Engineer: The target is a bacterial four helix bundle protein: MKDFRDLKVWQKAVEFFETVVLDLEQFPKTEVVRIISGQVLRSASSISANIAEGYGRHKGAEYIHYLHIARGSTNESIDRYEKLKRLGYIDKKTFIDREGSLEEIRAMLTRMINRISE

The starting design is a 94-residue minibinder: NATDARLLRIILTHERYMGREIVEQRRAAGLTDSTPDDVDRAIDALRALVAAGVTAETILALLAEVMEEVLGQSPEATARQMRFDRGILEWHRR

The two are predicted to dock like this:
Amino acid sequence: MKDFRDLKVWQKAVEFFETVVLDLEQFPKTEVVRIISGQVLRSASSISANIAEGYGRHKGAEYIHYLHIARGSTNESIDRYEKLKRLGYIDKKTFIDREGSLEEIRAMLTRMINRISE
Amino acid sequence: NATDARLLRIILTHERYMGREIVEQRRAAGLTDSTPDDVDRAIDALRALVAAGVTAETILALLAEVMEEVLGQSPEATARQMRFDRGILEWHRR
Repeated sequence: MKDFRDLKVWQKAVEFFETVVLDLEQFPKTEVVRIISGQVLRSASSISANIAEGYGRHKGAEYIHYLHIARGSTNESIDRYEKLKRLGYIDKKTFIDREGSLEEIRAMLTRMINRISE
Repeated sequence: NATDARLLRIILTHERYMGREIVEQRRAAGLTDSTPDDVDRAIDALRALVAAGVTAETILALLAEVMEEVLGQSPEATARQMRFDRGILEWHRR
């Protein structure tokens, strides 16, 4: 029997969250950055938090519900990083790397949801 | 140690952003006299203690006090946020 910390998707979600914090430390301390930073930190932390919450419900419909929320937060994080790129705070190469990490998380969540639904 | 110090700085940066937002919302509702600058000062003090080698256990206990005293959070909300922060440290120690 595993702890939610043993889930690869949770680990990747936490690693992404840690990367977000390091990215935000590189940005100027303006009001626009403060607002966007709060938004992306909330969505990024929500990915791993909802995975952990769903795991505590064991399996079934409640687990799937929290995995859907985590996947939604993953998409929101992609949206936030697109905005950071368009505003010039990160370059295209950084965005592709961050988007790739989030796409991997999204694929893992989708696979988990499909497996539980079967 | 250096791994704990790195992780604590990540945790403190996250809690600064969340704490400033919480204080702004509570000020708008008339529920606190605390300001976002009070949050910055509290977090900066904790970051200085991390740099001085204070243990992760002590830093997290002090952070919980900041959440209740500066942010005005309930013990229940504080416990939820601290579980997330402790979870990060515990995973890296595994």

Where do they meet?

Analyst: Every structure and outcome here is a computational prediction, with no assay behind it. Binder helices 1 and 4 cover a mostly helical site, where the target's hydrophobic W10, V14, F17, V21 and L41 lie alongside its charged D3, R5, D6, E18, E25, R34 and R42.

Engineer: Binder R47, in helix 2, makes no lasting contact with the target. Is the R47M candidate predicted to bind less well than the starting design?

Analyst: No, comparable binding is predicted. Methionine also stays off the target, which probably explains why, and the change is not kept.

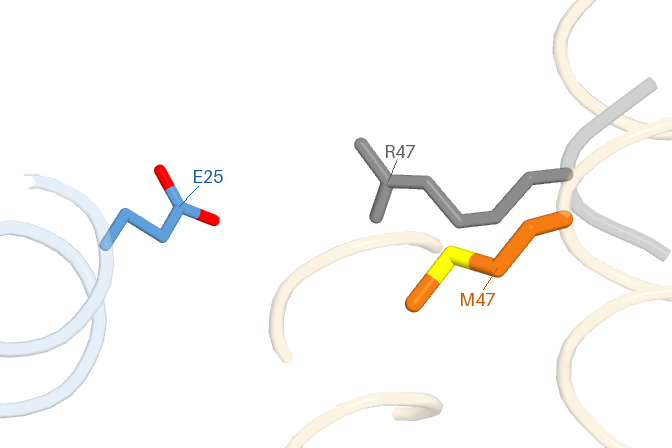
R47M is shown with the old side chain in gray, the new one in orange and target E25 in blue. Each close-up shows one of several predicted models, with close polar atoms joined by dashes; the text counts only contacts that most of the models share.

Engineer: Binder I10, in helix 1, rests against target E18 and V21, while binder E90, in helix 4, forms a salt bridge with target R5. Which way do I10M and E90Q together shift modelled affinity?

Analyst: Downward; predicted affinity drops. Neither new side chain can be placed reliably. A poorer fit by flexible methionine or the loss of glutamate's charge could be responsible.

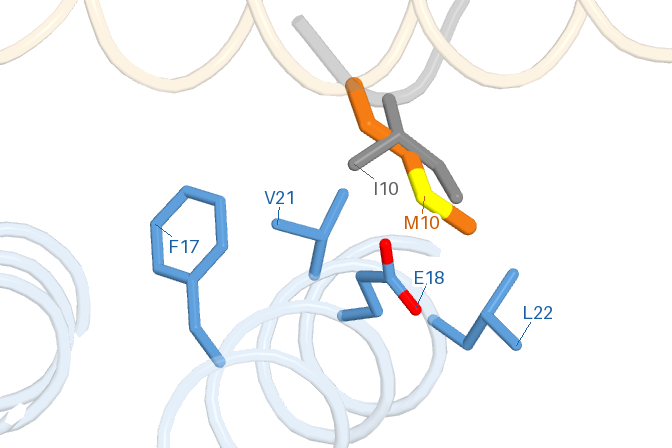
I10M is shown with target F17, E18, V21 and L22.

Engineer: Binder E24, in helix 1, pairs with target R34. Does E24Y improve complementarity?

Analyst: No, modelled binding is about the same. Tyrosine finds no steady partner, binder M18 loses touch with target G38, and binder E21 loses its bridge to target R42. These contacts seem dispensable, but the change is not kept.

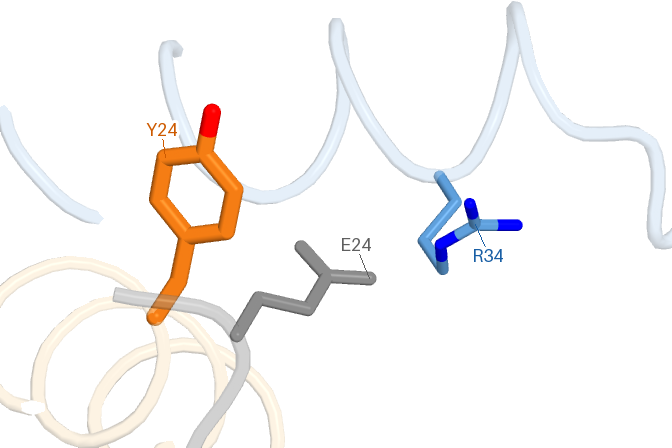
E24Y is shown with target R34.

Engineer: Binder I88, in helix 4, lies against target F17. What does I88T do to binding?

Analyst: It greatly weakens predicted binding and leaves the pose uncertain. Threonine is smaller and polar, so it probably covers that aromatic ring poorly.

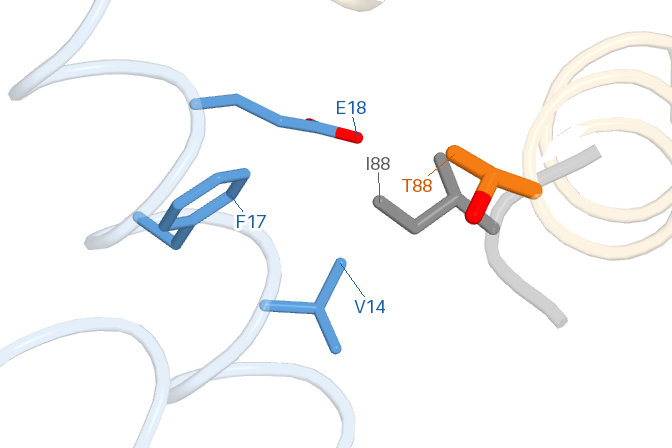
I88T is shown with target V14, F17 and E18.

Engineer: Binder R20, in helix 1, sits near another positive charge, target R34. Is the R20M candidate expected to bind less well than the running best?

Analyst: No, similar binding is expected. Methionine removes the like charge and settles against target R34, so the repulsion may have cost little. The starting design remains the running best.

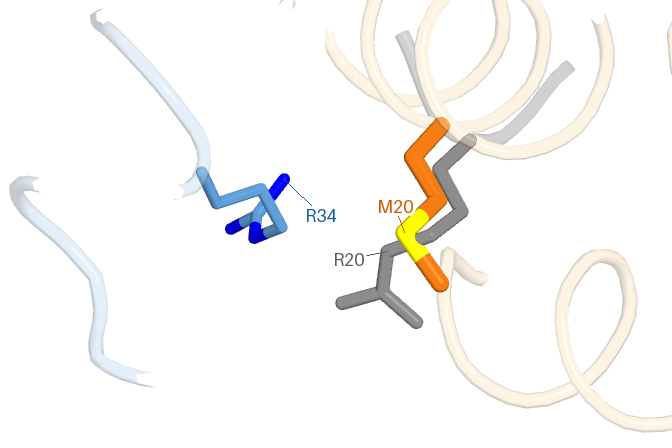
R20M is shown with target R34.

Engineer: Binder H92, in helix 4, touches target E18 and hydrogen bonds to it. Predict the direction in which H92N shifts affinity.

Analyst: Downward; computed affinity drops sharply. No dependable pose emerges, but asparagine may be too short to keep that hydrogen bond.

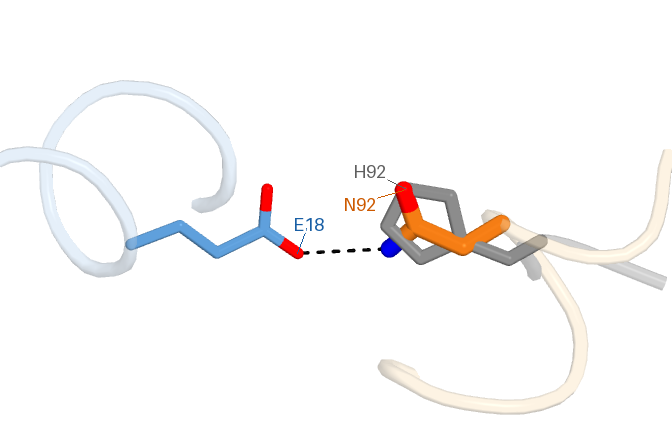
H92N is shown with target E18.

Engineer: Binder M18, in helix 1, contacts target G38 and L41, and binder W91, in helix 4, spans target W10, Q11, V14 and E15. Do M18E and W91L improve complementarity?

Analyst: No, predicted binding is far worse, and the new contacts are uncertain. Glutamate brings charge to a nonpolar spot, and leucine offers less surface than tryptophan. Either or both could explain the loss.

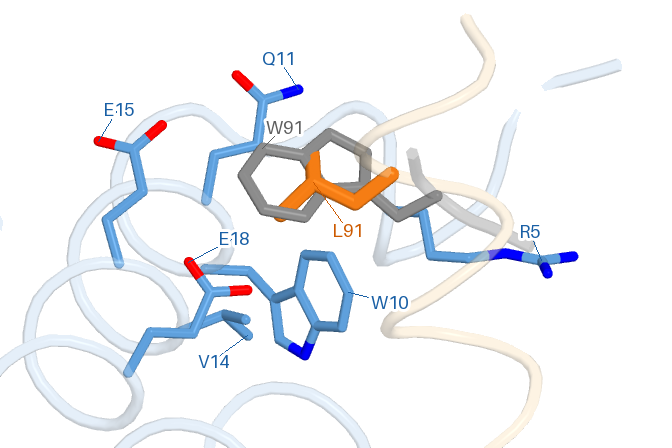
W91L is shown with target R5, W10, Q11, V14, E15 and E18.

Engineer: Binder E24 bridges to target R34, and binder F84, in helix 4, leans on target F17 and S45. What do E24D and F84Y do to binding?

Analyst: Nothing notable; modelled binding holds steady. The shorter aspartate loses the bridge. Tyrosine leaves target F17, lies along S45, S48 and A49, and hydrogen bonds to S48. The effects may cancel or both be small, and neither change is kept.

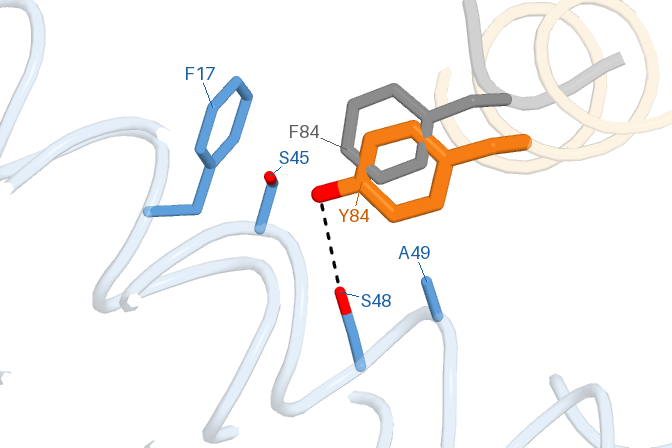
F84Y is shown with target F17, S45, S48 and A49.

Engineer: Back at binder I10, against target E18 and V21, is weaker binding predicted for I10G?

Analyst: Yes, much weaker binding is predicted, with no clear pose. Glycine has no side chain to fill that space and may also loosen the helix.

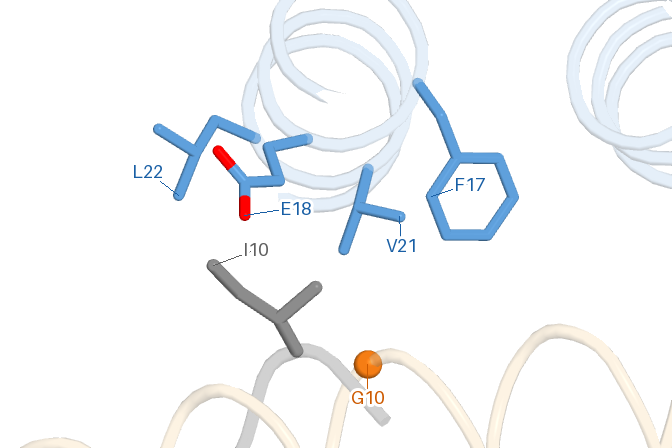
I10G is shown with target F17, E18, V21 and L22.

Engineer: Another candidate combines I10V, at that same spot, with M18W, where the binder's methionine meets target G38 and L41. Which way does computed affinity move?

Analyst: Steeply downward, by prediction, and the arrangement is unresolved. Valine may be too small or tryptophan too bulky; this candidate cannot separate the two.

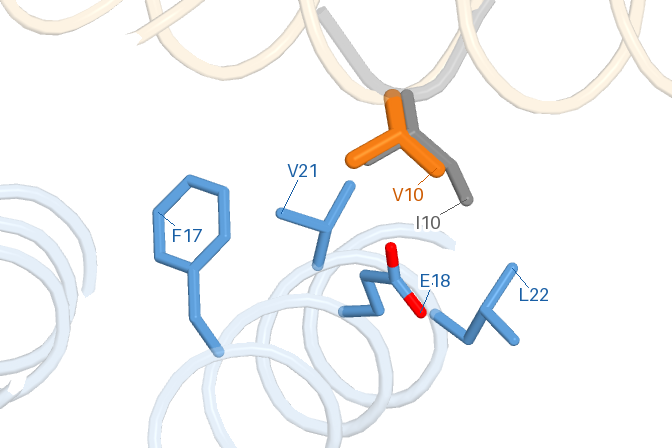
I10V is shown with target F17, E18, V21 and L22.

Engineer: Binder G87, in helix 4, only grazes target R5 and W10. Does G87D improve complementarity?

Analyst: Yes, predicted binding improves. Aspartate contacts target F4 and forms a salt bridge with target R5. The gain probably comes from putting an opposite charge within the arginine's reach, and replacing glycine may also steady the helix. G87D joins the running best.

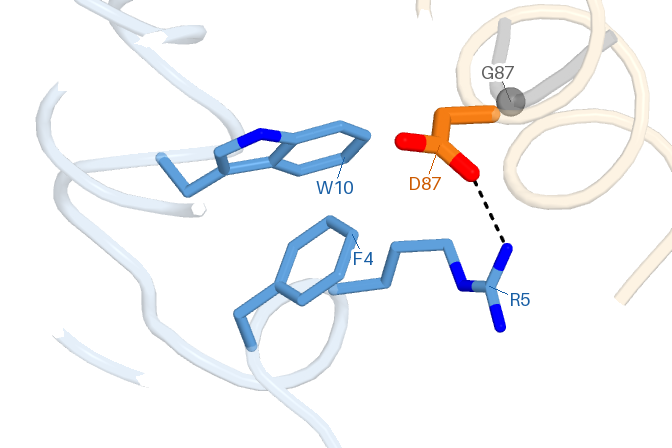
G87D is shown with target F4, R5 and W10.

Engineer: In that design, binder F84 still meets target F17 and S45. What does F84V do to binding?

Analyst: It weakens computed binding severely, leaving no trustworthy pose. Since the candidate with tyrosine here holds steady, the position seems to need a large ring's reach, which valine lacks.

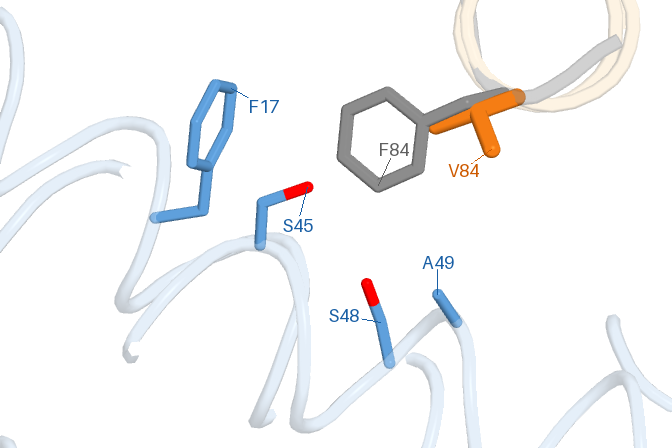
F84V is shown with target F17, S45, S48 and A49.

Engineer: Binder H92 hydrogen bonds to target E18. Is the H92R candidate expected to bind less well than the running best?

Analyst: No, better binding is expected. Arginine makes a salt bridge with that glutamate. Length and positive charge probably both help, which fits the loss with short, neutral asparagine. H92R is carried forward with G87D.

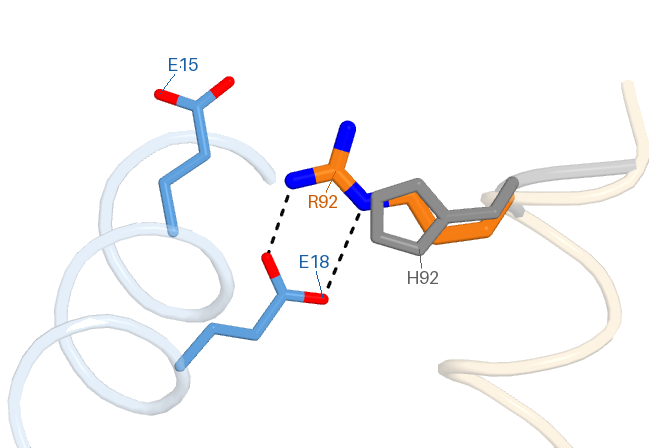
H92R is shown with target E15 and E18.

Engineer: Binder R94, in the loop ending the chain, forms a salt bridge with target D6. Predict how R94Y shifts affinity.

Analyst: Downward; a large drop is expected. Tyrosine holds no lasting contact, probably because a neutral ring cannot replace the attraction to aspartate. The binder keeps R94.

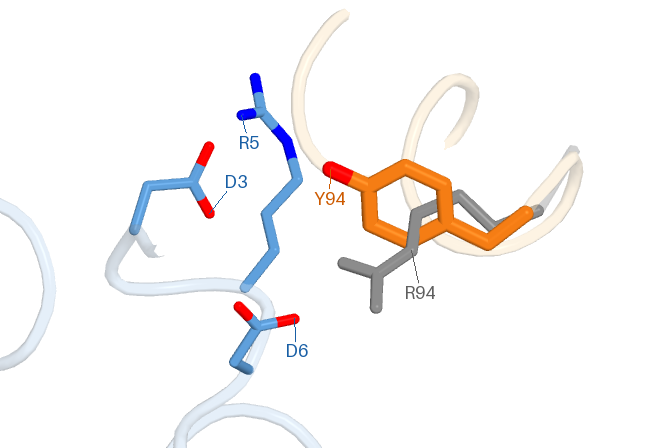
R94Y is shown with target D3, R5 and D6.

Engineer: Binder Q25, in helix 1, and D85, in helix 4, have no stable target contacts. Do Q25G and D85Y improve the fit?

Analyst: Modelled binding does improve, although neither new residue engages the target. The contacts don't explain the gain, and neither change can be credited alone. Both enter the running best.

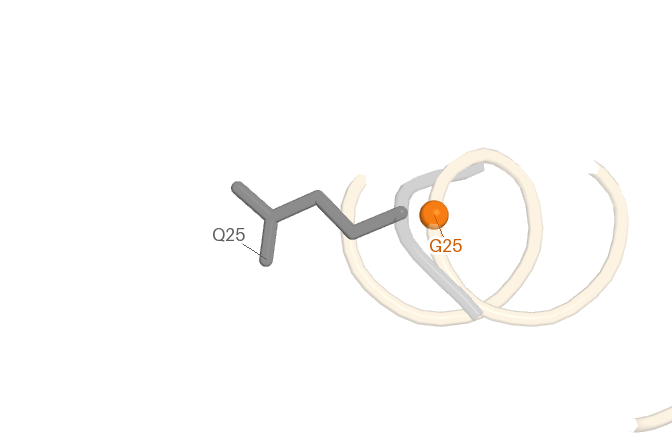
Q25G is shown with no target residue close enough to draw.

Engineer: Binder S34 lies in a loop, also without a steady target partner. What does S34P do to binding?

Analyst: It strengthens predicted binding and is kept. Proline has no steady target contact either. Elsewhere, binder E21 switches its salt bridge from target R42 to target R34, binder E24 comes to rest on R34, and binder M18 loses contact with R42. Proline may stiffen the loop and so adjust helix 1, but that is an inference.

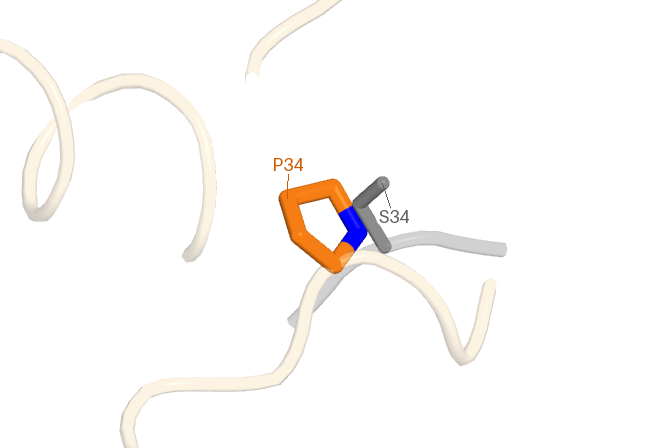
S34P is shown with no target residue near enough to draw.

Engineer: Which design is best overall?

Analyst: The one carrying Q25G, S34P, D85Y, G87D and H92R, which is predicted to bind far better than the start and has a confidently modelled interface. Its sequence is: NATDARLLRIILTHERYMGREIVEGRRAAGLTDPTPDDVDRAIDALRALVAAGVTAETILALLAEVMEEVLGQSPEATARQMRFYRDILEWRRR

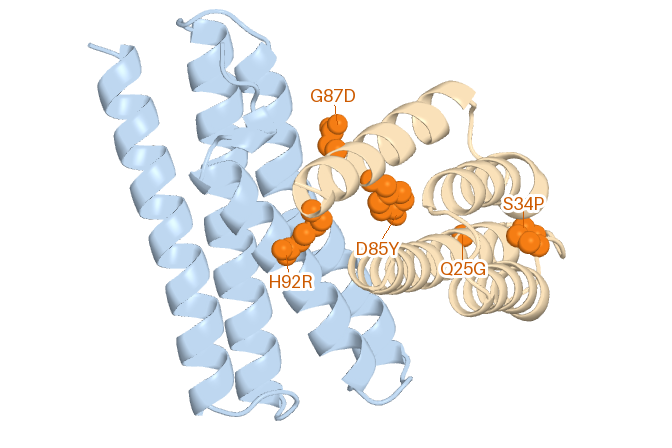
The whole final complex is shown with the target pale blue, the binder pale orange and the side chains that differ from the start as orange spheres.

Engineer: What does this target want from a binder?

Analyst: The predictions favor a well-filled hydrophobic center: binder I10 against target V21, binder I88 against target V14 and F17, and an aromatic ring at binder position 84. Binder M18 on target L41 and binder W91 across target W10 to E15 also look worth keeping, though neither is changed alone.

Around that center, they favor complementary charges: binder D87 and probably E90 for target R5, binder R92 for target E18, and binder R94 for target D3 and D6. Binder positions 20, 24 and 47 appear tolerant, and changes without direct contact, such as the loop proline, can help. The predictions argue against shrinking binder I10 or F84, putting a small polar residue at 88, shortening the side chain at 92, or giving up the positive charge at 94.